# Designing a nanobody against a cystatin-like protein

The target, a cystatin-like protein from Polypteridae: MAYIWPKVGLLLLSGLLSVYCQNPGSPQPVPVNGTDVVNASEFAVQEFNDKYNKDDYIVLQMEILNATQQVVSGLMYYLEVAIQCTYCKKREPINSACTSCNGQKVCHFQVWEQAWLDSIELVKADCPSDWS

The starting nanobody, numbered sequentially along its chain: QVQLVESGGGSVQAGGSLRLSCAASGYAFRHRPMAWFRQAPGKGDERVAVIYPRDGDTNYADSVKGRFTISQDNAKNTVYLQMNSLKPEDTALYYCASWSYTNIKGSGYNWGQGTQVTVSS

A model of the two together, with the target as the first chain:
Amino acid sequence: MAYIWPKVGLLLLSGLLSVYCQNPGSPQPVPVNGTDVVNASEFAVQEFNDKYNKDDYIVLQMEILNATQQVVSGLMYYLEVAIQCTYCKKREPINSACTSCNGQKVCHFQVWEQAWLDSIELVKADCPSDWS
Amino acid sequence: QVQLVESGGGSVQAGGSLRLSCAASGYAFRHRPMAWFRQAPGKGDERVAVIYPRDGDTNYADSVKGRFTISQDNAKNTVYLQMNSLKPEDTALYYCASWSYTNIKGSGYNWGQGTQVTVSS
Repeated sequence: MAYIWPKVGLLLLSGLLSVYCQNPGSPQPVPVNGTDVVNASEFAVQEFNDKYNKDDYIVLQMEILNATQQVVSGLMYYLEVAIQCTYCKKREPINSACTSCNGQKVCHFQVWEQAWLDSIELVKADCPSDWS
Repeated sequence: QVQLVESGGGSVQAGGSLRLSCAASGYAFRHRPMAWFRQAPGKGDERVAVIYPRDGDTNYADSVKGRFTISQDNAKNTVYLQMNSLKPEDTALYYCASWSYTNIKGSGYNWGQGTQVTVSS
């Protein structure tokens, strides 16, 4: 379902588009280098390290492999992101180059943004347990 | 590019208080954690406080818990460190930092120049 900009003067309270697009739209591929996708991926990896990654060591984003956007109540980003393991601990300063280990994996993140509420949330982080 | 500028340092007697400010320019800390570090004479760097942007969660080094408070003002793009009950061992160069987990080259940290805090007995 495509999100439609309504004409000004509509009666209902809206954050810009929320009133007209209560139904989810179709997921749409979006460029991985777009500013909105880059920001959503940065948030996802940040949130993953801060709240979801149970290991003492941080992971780093290597590459955004794929991105899909869906109009919901706001925007849902479906991100396929390659991450790199490191030997760097979450609580210690990273004053020198953070040493990577020899392992990568691809995680799937779902990021939900409601810009009119200044709200962004990592609603799903699906990462394989093993490193390749 | 993010630039970080610290202010509010100075000399104070033991037991006193200071408030440090870290002003960010460019897009800074809305999506990134912000931290205060210090480097005391003859010691390595110590991360004294962290604030996480999404929910405002904080974390403190054991050496400053209960005495220091980190806070942020998104409208001013500024992070503060309120330092109370200062001790001579708190004497250090204090600097702020932000980081991103999207760059494996280098540290991923952006650092300020620092502001000196001196606590006399």

All structures and effects on binding here are computed predictions, not measurements.

## CDR3 and its neighbouring loops

Problem: Should the binder's CDR3 mutation Y109I be avoided?

Solution: Not necessarily; it is predicted to be neutral. The starting design has no reliable pose, and although the variant's I109 rests against target I94, this hydrophobic contact brings no clear gain. The starting design remains the template, the best design so far.

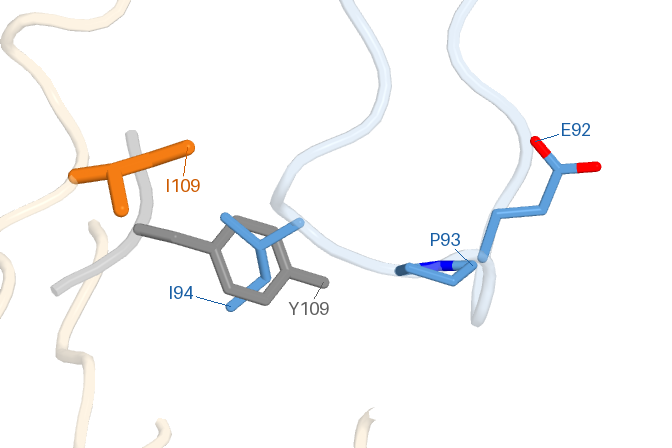
Y109I near target E92, P93 and I94, with the old side chain gray, the new one orange and target residues blue. Here and below, any dashes link polar atoms that lie close in one sampled model; the discussion ignores those that don't recur across predictions.

Problem: What does R30Q/R54Q/G106P/Y109L do to the interaction?

Solution: It loosens the predicted interaction. The variant removes positive charges from CDR1 and CDR2 and stiffens CDR3, but neither design docks convincingly, so contacts cannot explain the drop.

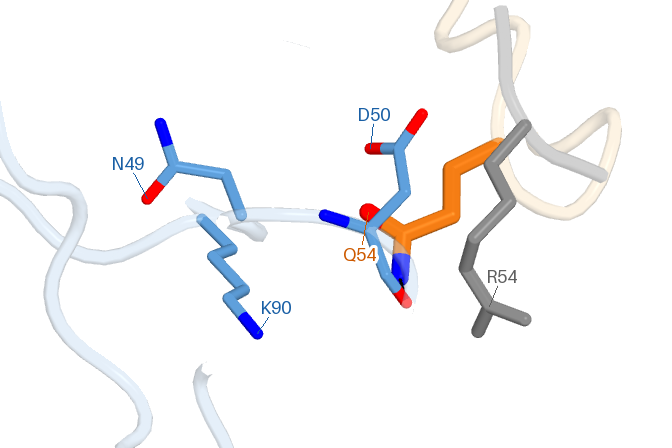
R54Q near target N49, D50 and K90, with the old binder laid onto the new pose.

Problem: Is R54Y/D57T/Y101Q/I104P likely to harm binding?

Solution: Yes, it is predicted to be harmful. CDR2 loses two charges and CDR3 two large hydrophobic side chains. With the pose still uncertain, no single mutation can be blamed.

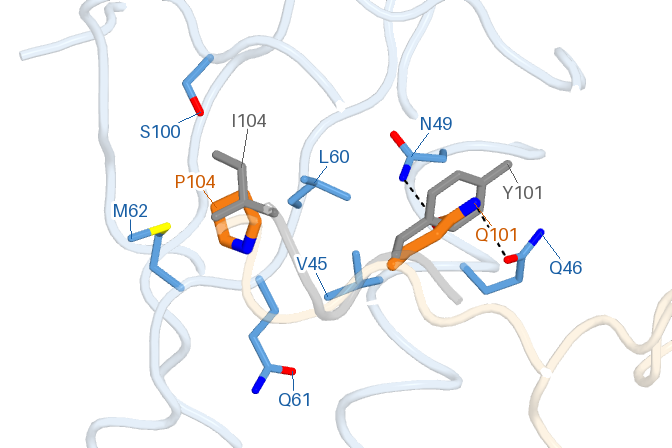
Y101Q and I104P near target Q46, N49, L60 and Q61.

Problem: Does G106H favour binding or disfavour it?

Solution: Neither, the prediction suggests. The histidine adds bulk to CDR3 but finds no consistent partner on the target, so the template stays.

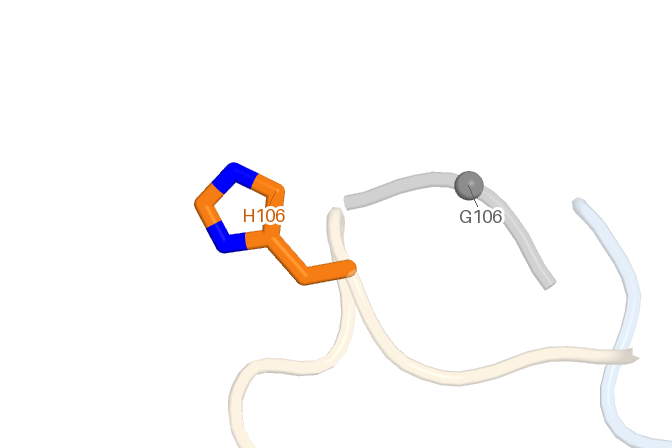
G106H, with the old binder laid onto the new pose and no target residue close enough to draw.

Problem: Would switching to R30H/D55L/N59Y/Y101L improve our binder?

Solution: No, it is a predicted setback. The variant gives up charges in CDR1 and CDR2, adds a CDR2 aromatic and removes one from CDR3. It too lacks a dependable pose, leaving the cause open.

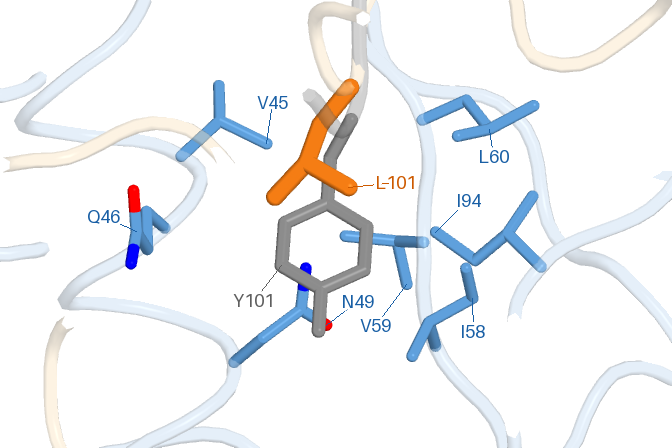
Y101L near target V45, Q46, I58 and L60.

## CDR1 and CDR2

Problem: How should P33D rank against the template?

Solution: Above it in predicted binding, so P33D is carried forward. D33 makes no lasting target contact, so contacts don't explain the gain. Replacing a rigid proline may let CDR1 settle differently.

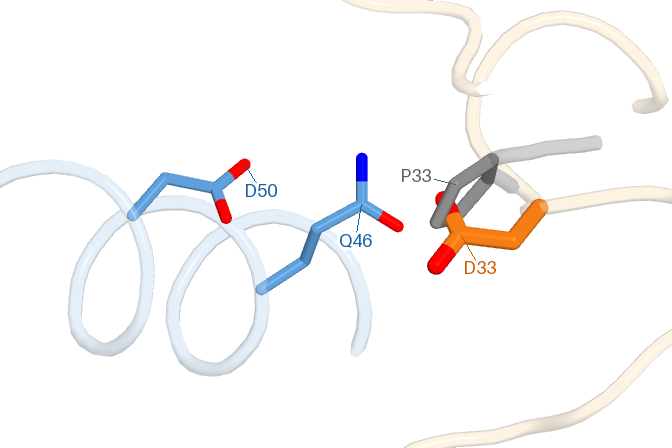
P33D near target Q46 and D50.

Problem: Should Y52E be avoided?

Solution: On this template, yes; predicted binding drops. In CDR2, Y52 packs against target R91 and hydrogen-bonds to its backbone, while E52 holds no stable contact. The salt bridges from binder D55 and D57 to R91 also vanish, as does binder R54's packing on target D50. The tyrosine seems to brace the loop in this pose.

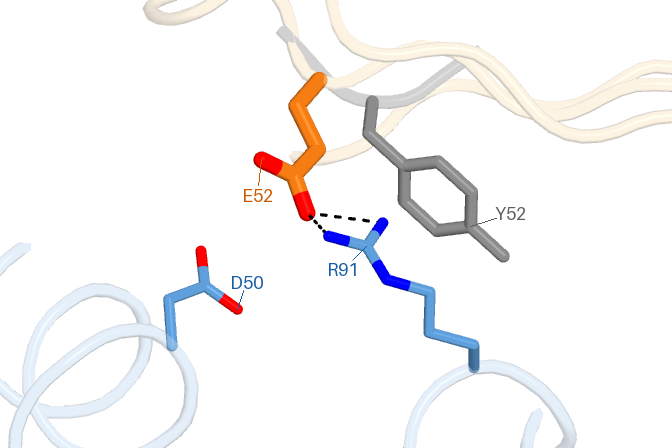
Y52E near target D50 and R91.

## The loops along the target's helix

Problem: What does R32Q/Y101L/S107L/Y109N do to the interaction?

Solution: It is expected to loosen it. In the template, R32 forms a salt bridge with target E42, and Y109 touches target I94. Y101 lies against target V45, Q46, N49, I58 and L60, with a backbone hydrogen bond to Q61. The variant has no reliable pose, plausibly because it loses both the charge and the broad aromatic surfaces.

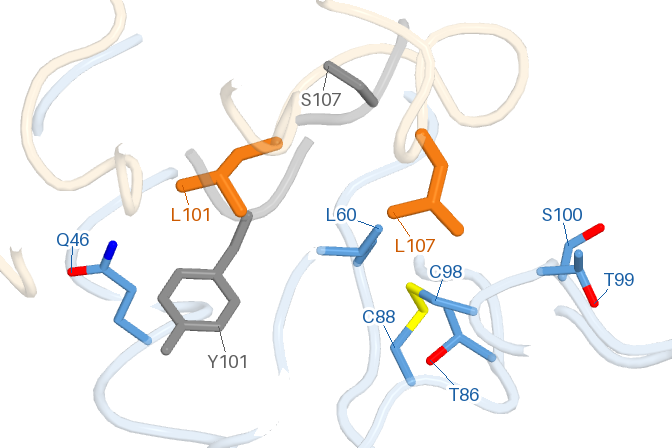
Y101L and S107L with target Q46, L60, T86 and C88.

Problem: Is S100K/Y101Q/I104T/S107L likely to harm binding?

Solution: Yes, the model predicts harm, and the pose becomes uncertain. Binder S100 hydrogen-bonds to target E42 in the template, while I104 and S107 have no regular partners. Lysine could complement E42 but may be too long here, and glutamine is probably a poor substitute for Y101's ring.

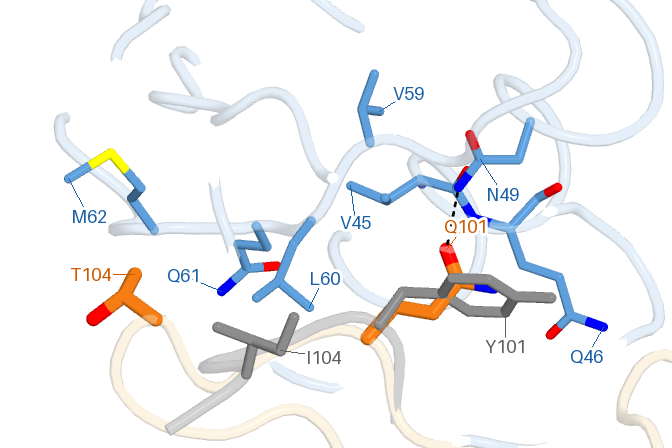
Y101Q and I104T near target V45, Q46, L60 and Q61.

Problem: Does R32L/R54Y/N103S/S107D favour binding or disfavour it?

Solution: It strongly disfavours predicted binding. The template's R32 pairs with target E42, its R54 with E47 and D50, and its N103 bonds backbone to backbone with Q61. No convincing pose survives. Removing both arginines while adding an aspartate probably suits this acidic helix badly.

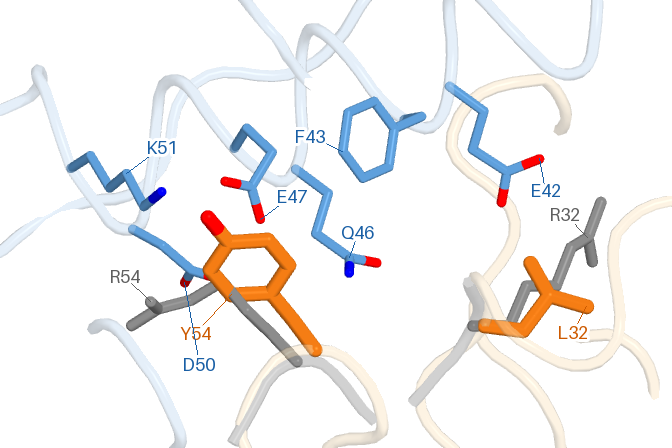
R54Y and R32L near target E42, E47 and D50, with the variant laid onto the earlier design's pose.

Problem: Would switching to H31Y improve our binder?

Solution: No, it is predicted to be a lateral change, and the template stays. Either ring at this CDR1 position packs on target F43 and I120, and the binder's backbone keeps its hydrogen bond to Q46.

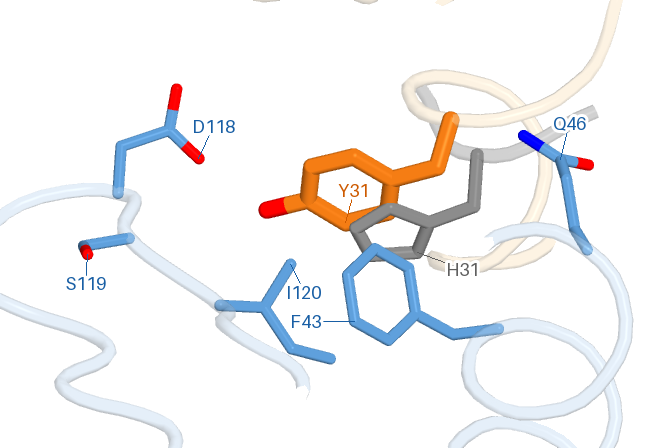
H31Y near target F43, Q46 and I120.

Problem: How should Y27F/D55S/Y101F/Y109E rank against the template?

Solution: Far below it in predicted binding, with no trustworthy pose. The template's Y27 only grazes target N39, so more probably rides on D55's salt bridge to R91, Y109's packing on I94 or Y101's hydroxyl. This variant cannot separate them.

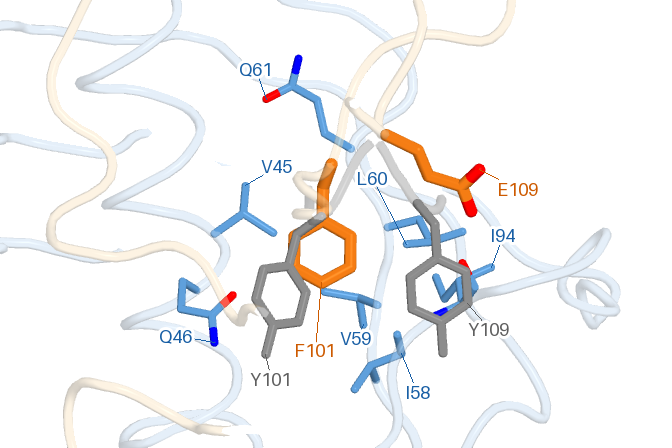
Y101F and Y109E with target V45, Q46, L60 and I94.

## Around target F43, K51 and I94

Problem: Should Y27R/H31Y/Y52E/R54G be avoided?

Solution: No, it boosts predicted binding and becomes the template. The pose shifts, and R27 now hydrogen-bonds to target N39 and forms a salt bridge with E42. Y31 packs on N39, F43 and I120 and hydrogen-bonds to E113, while binder P53 joins it on F43.

G54 gives up the arginine's salt bridges to target E47 and D50, but also its closeness to the like-charged K51. Binder E52 and D57 now pair with K51, and CDR2's bridges to R91 disappear. Since Y52E alone hurts and H31Y alone is neutral, their value appears to depend on context: removing R54 may open K51 to an acidic loop.

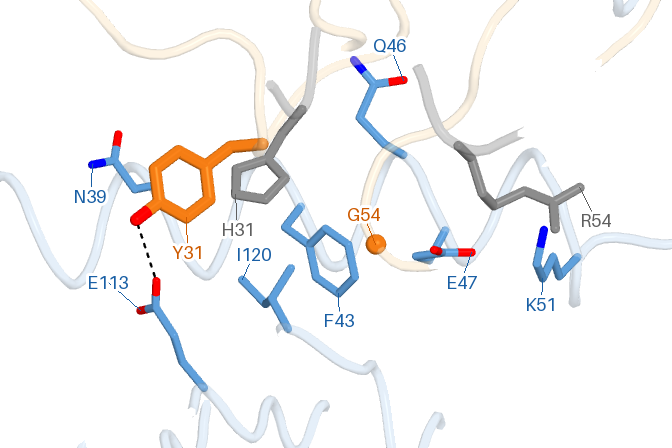
H31Y and R54G near target N39, F43, K51, E113 and I120.

Problem: What does Y31R/R32Y/D57T/N103D do to the interaction?

Solution: It greatly loosens the predicted interaction and leaves no reliable pose. Swapping the CDR1 residues puts a charge where Y31 covers target F43 and I120, and removes R32's charge opposite E42. D57's bridge to target K51 goes too, and N103, which contacts Q61 and M62, turns acidic. Any of these could contribute.

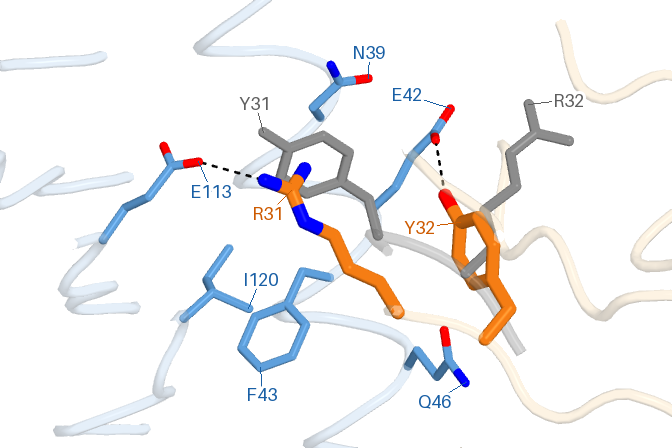
Y31R and R32Y near target E42, F43, E113 and I120.

Problem: Is W99I/N103S/G106P/G108S likely to harm binding?

Solution: No, it is predicted to be highly beneficial, and it is kept. In CDR3, W99 gives up its packing on target I94, which P106 now touches. The backbones of binder I99 and D33 hydrogen-bond to target Q46, and R32 packs against it.

S103 loses the backbone bond to target Q61 and just brushes L60, S108 has no steady partner, and R27 lets go of N39 and E42. A smaller residue at 99 and a stiffer loop may seat the binder better, though no mutation is isolated. N103S and G106P both appear in earlier, poorer variants.

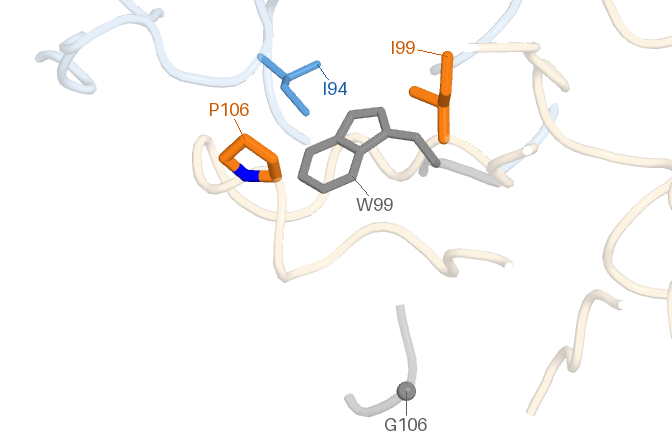
W99I and G106P with target I94.

## The whole interface

This last variant is the best overall, with a confident pose and far better predicted binding than the start. It carries Y27R/H31Y/P33D/Y52E/R54G/W99I/N103S/G106P/G108S.

Final sequence: QVQLVESGGGSVQAGGSLRLSCAASGRAFRYRDMAWFRQAPGKGDERVAVIEPGDGDTNYADSVKGRFTISQDNAKNTVYLQMNSLKPEDTALYYCASISYTSIKPSSYNWGQGTQVTVSS

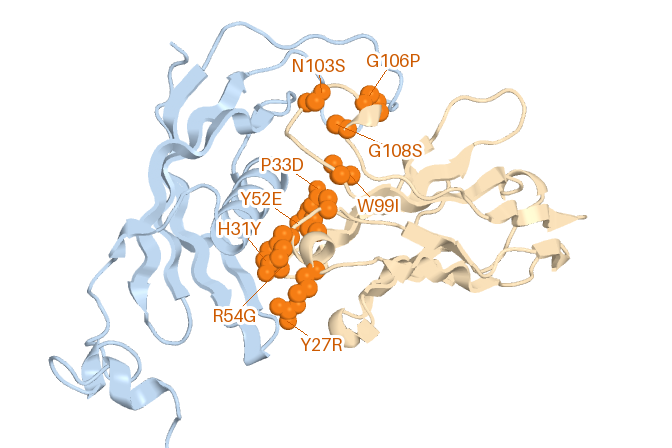
The final complex, target pale blue and binder pale orange, with side chains that differ from the start as orange spheres.

The predictions favour a binder that follows the changing chemistry of the target's helix. CDR1 supplies an aromatic at 31 for target F43 and I120, with arginines at 30 and 32 for D118 and E42. In CDR2, acids at 52, 55 and 57 pair with target K51 alongside a glycine at 54, despite nearby E47 and D50. Aspartate is preferred to proline at 33.

In CDR3, the models favour Y101 against target Q46, N49 and I58, and a hydrophobic I104 against L60, T86, C88 and T99. Target I94 gets a nonpolar cover from P106 and framework F37 and W111.

The predictions argue against replacing binder R32 or Y101: every variant that does so fares worse, although always alongside other mutations. They also discourage removing Y52 while CDR2 still leans on target R91.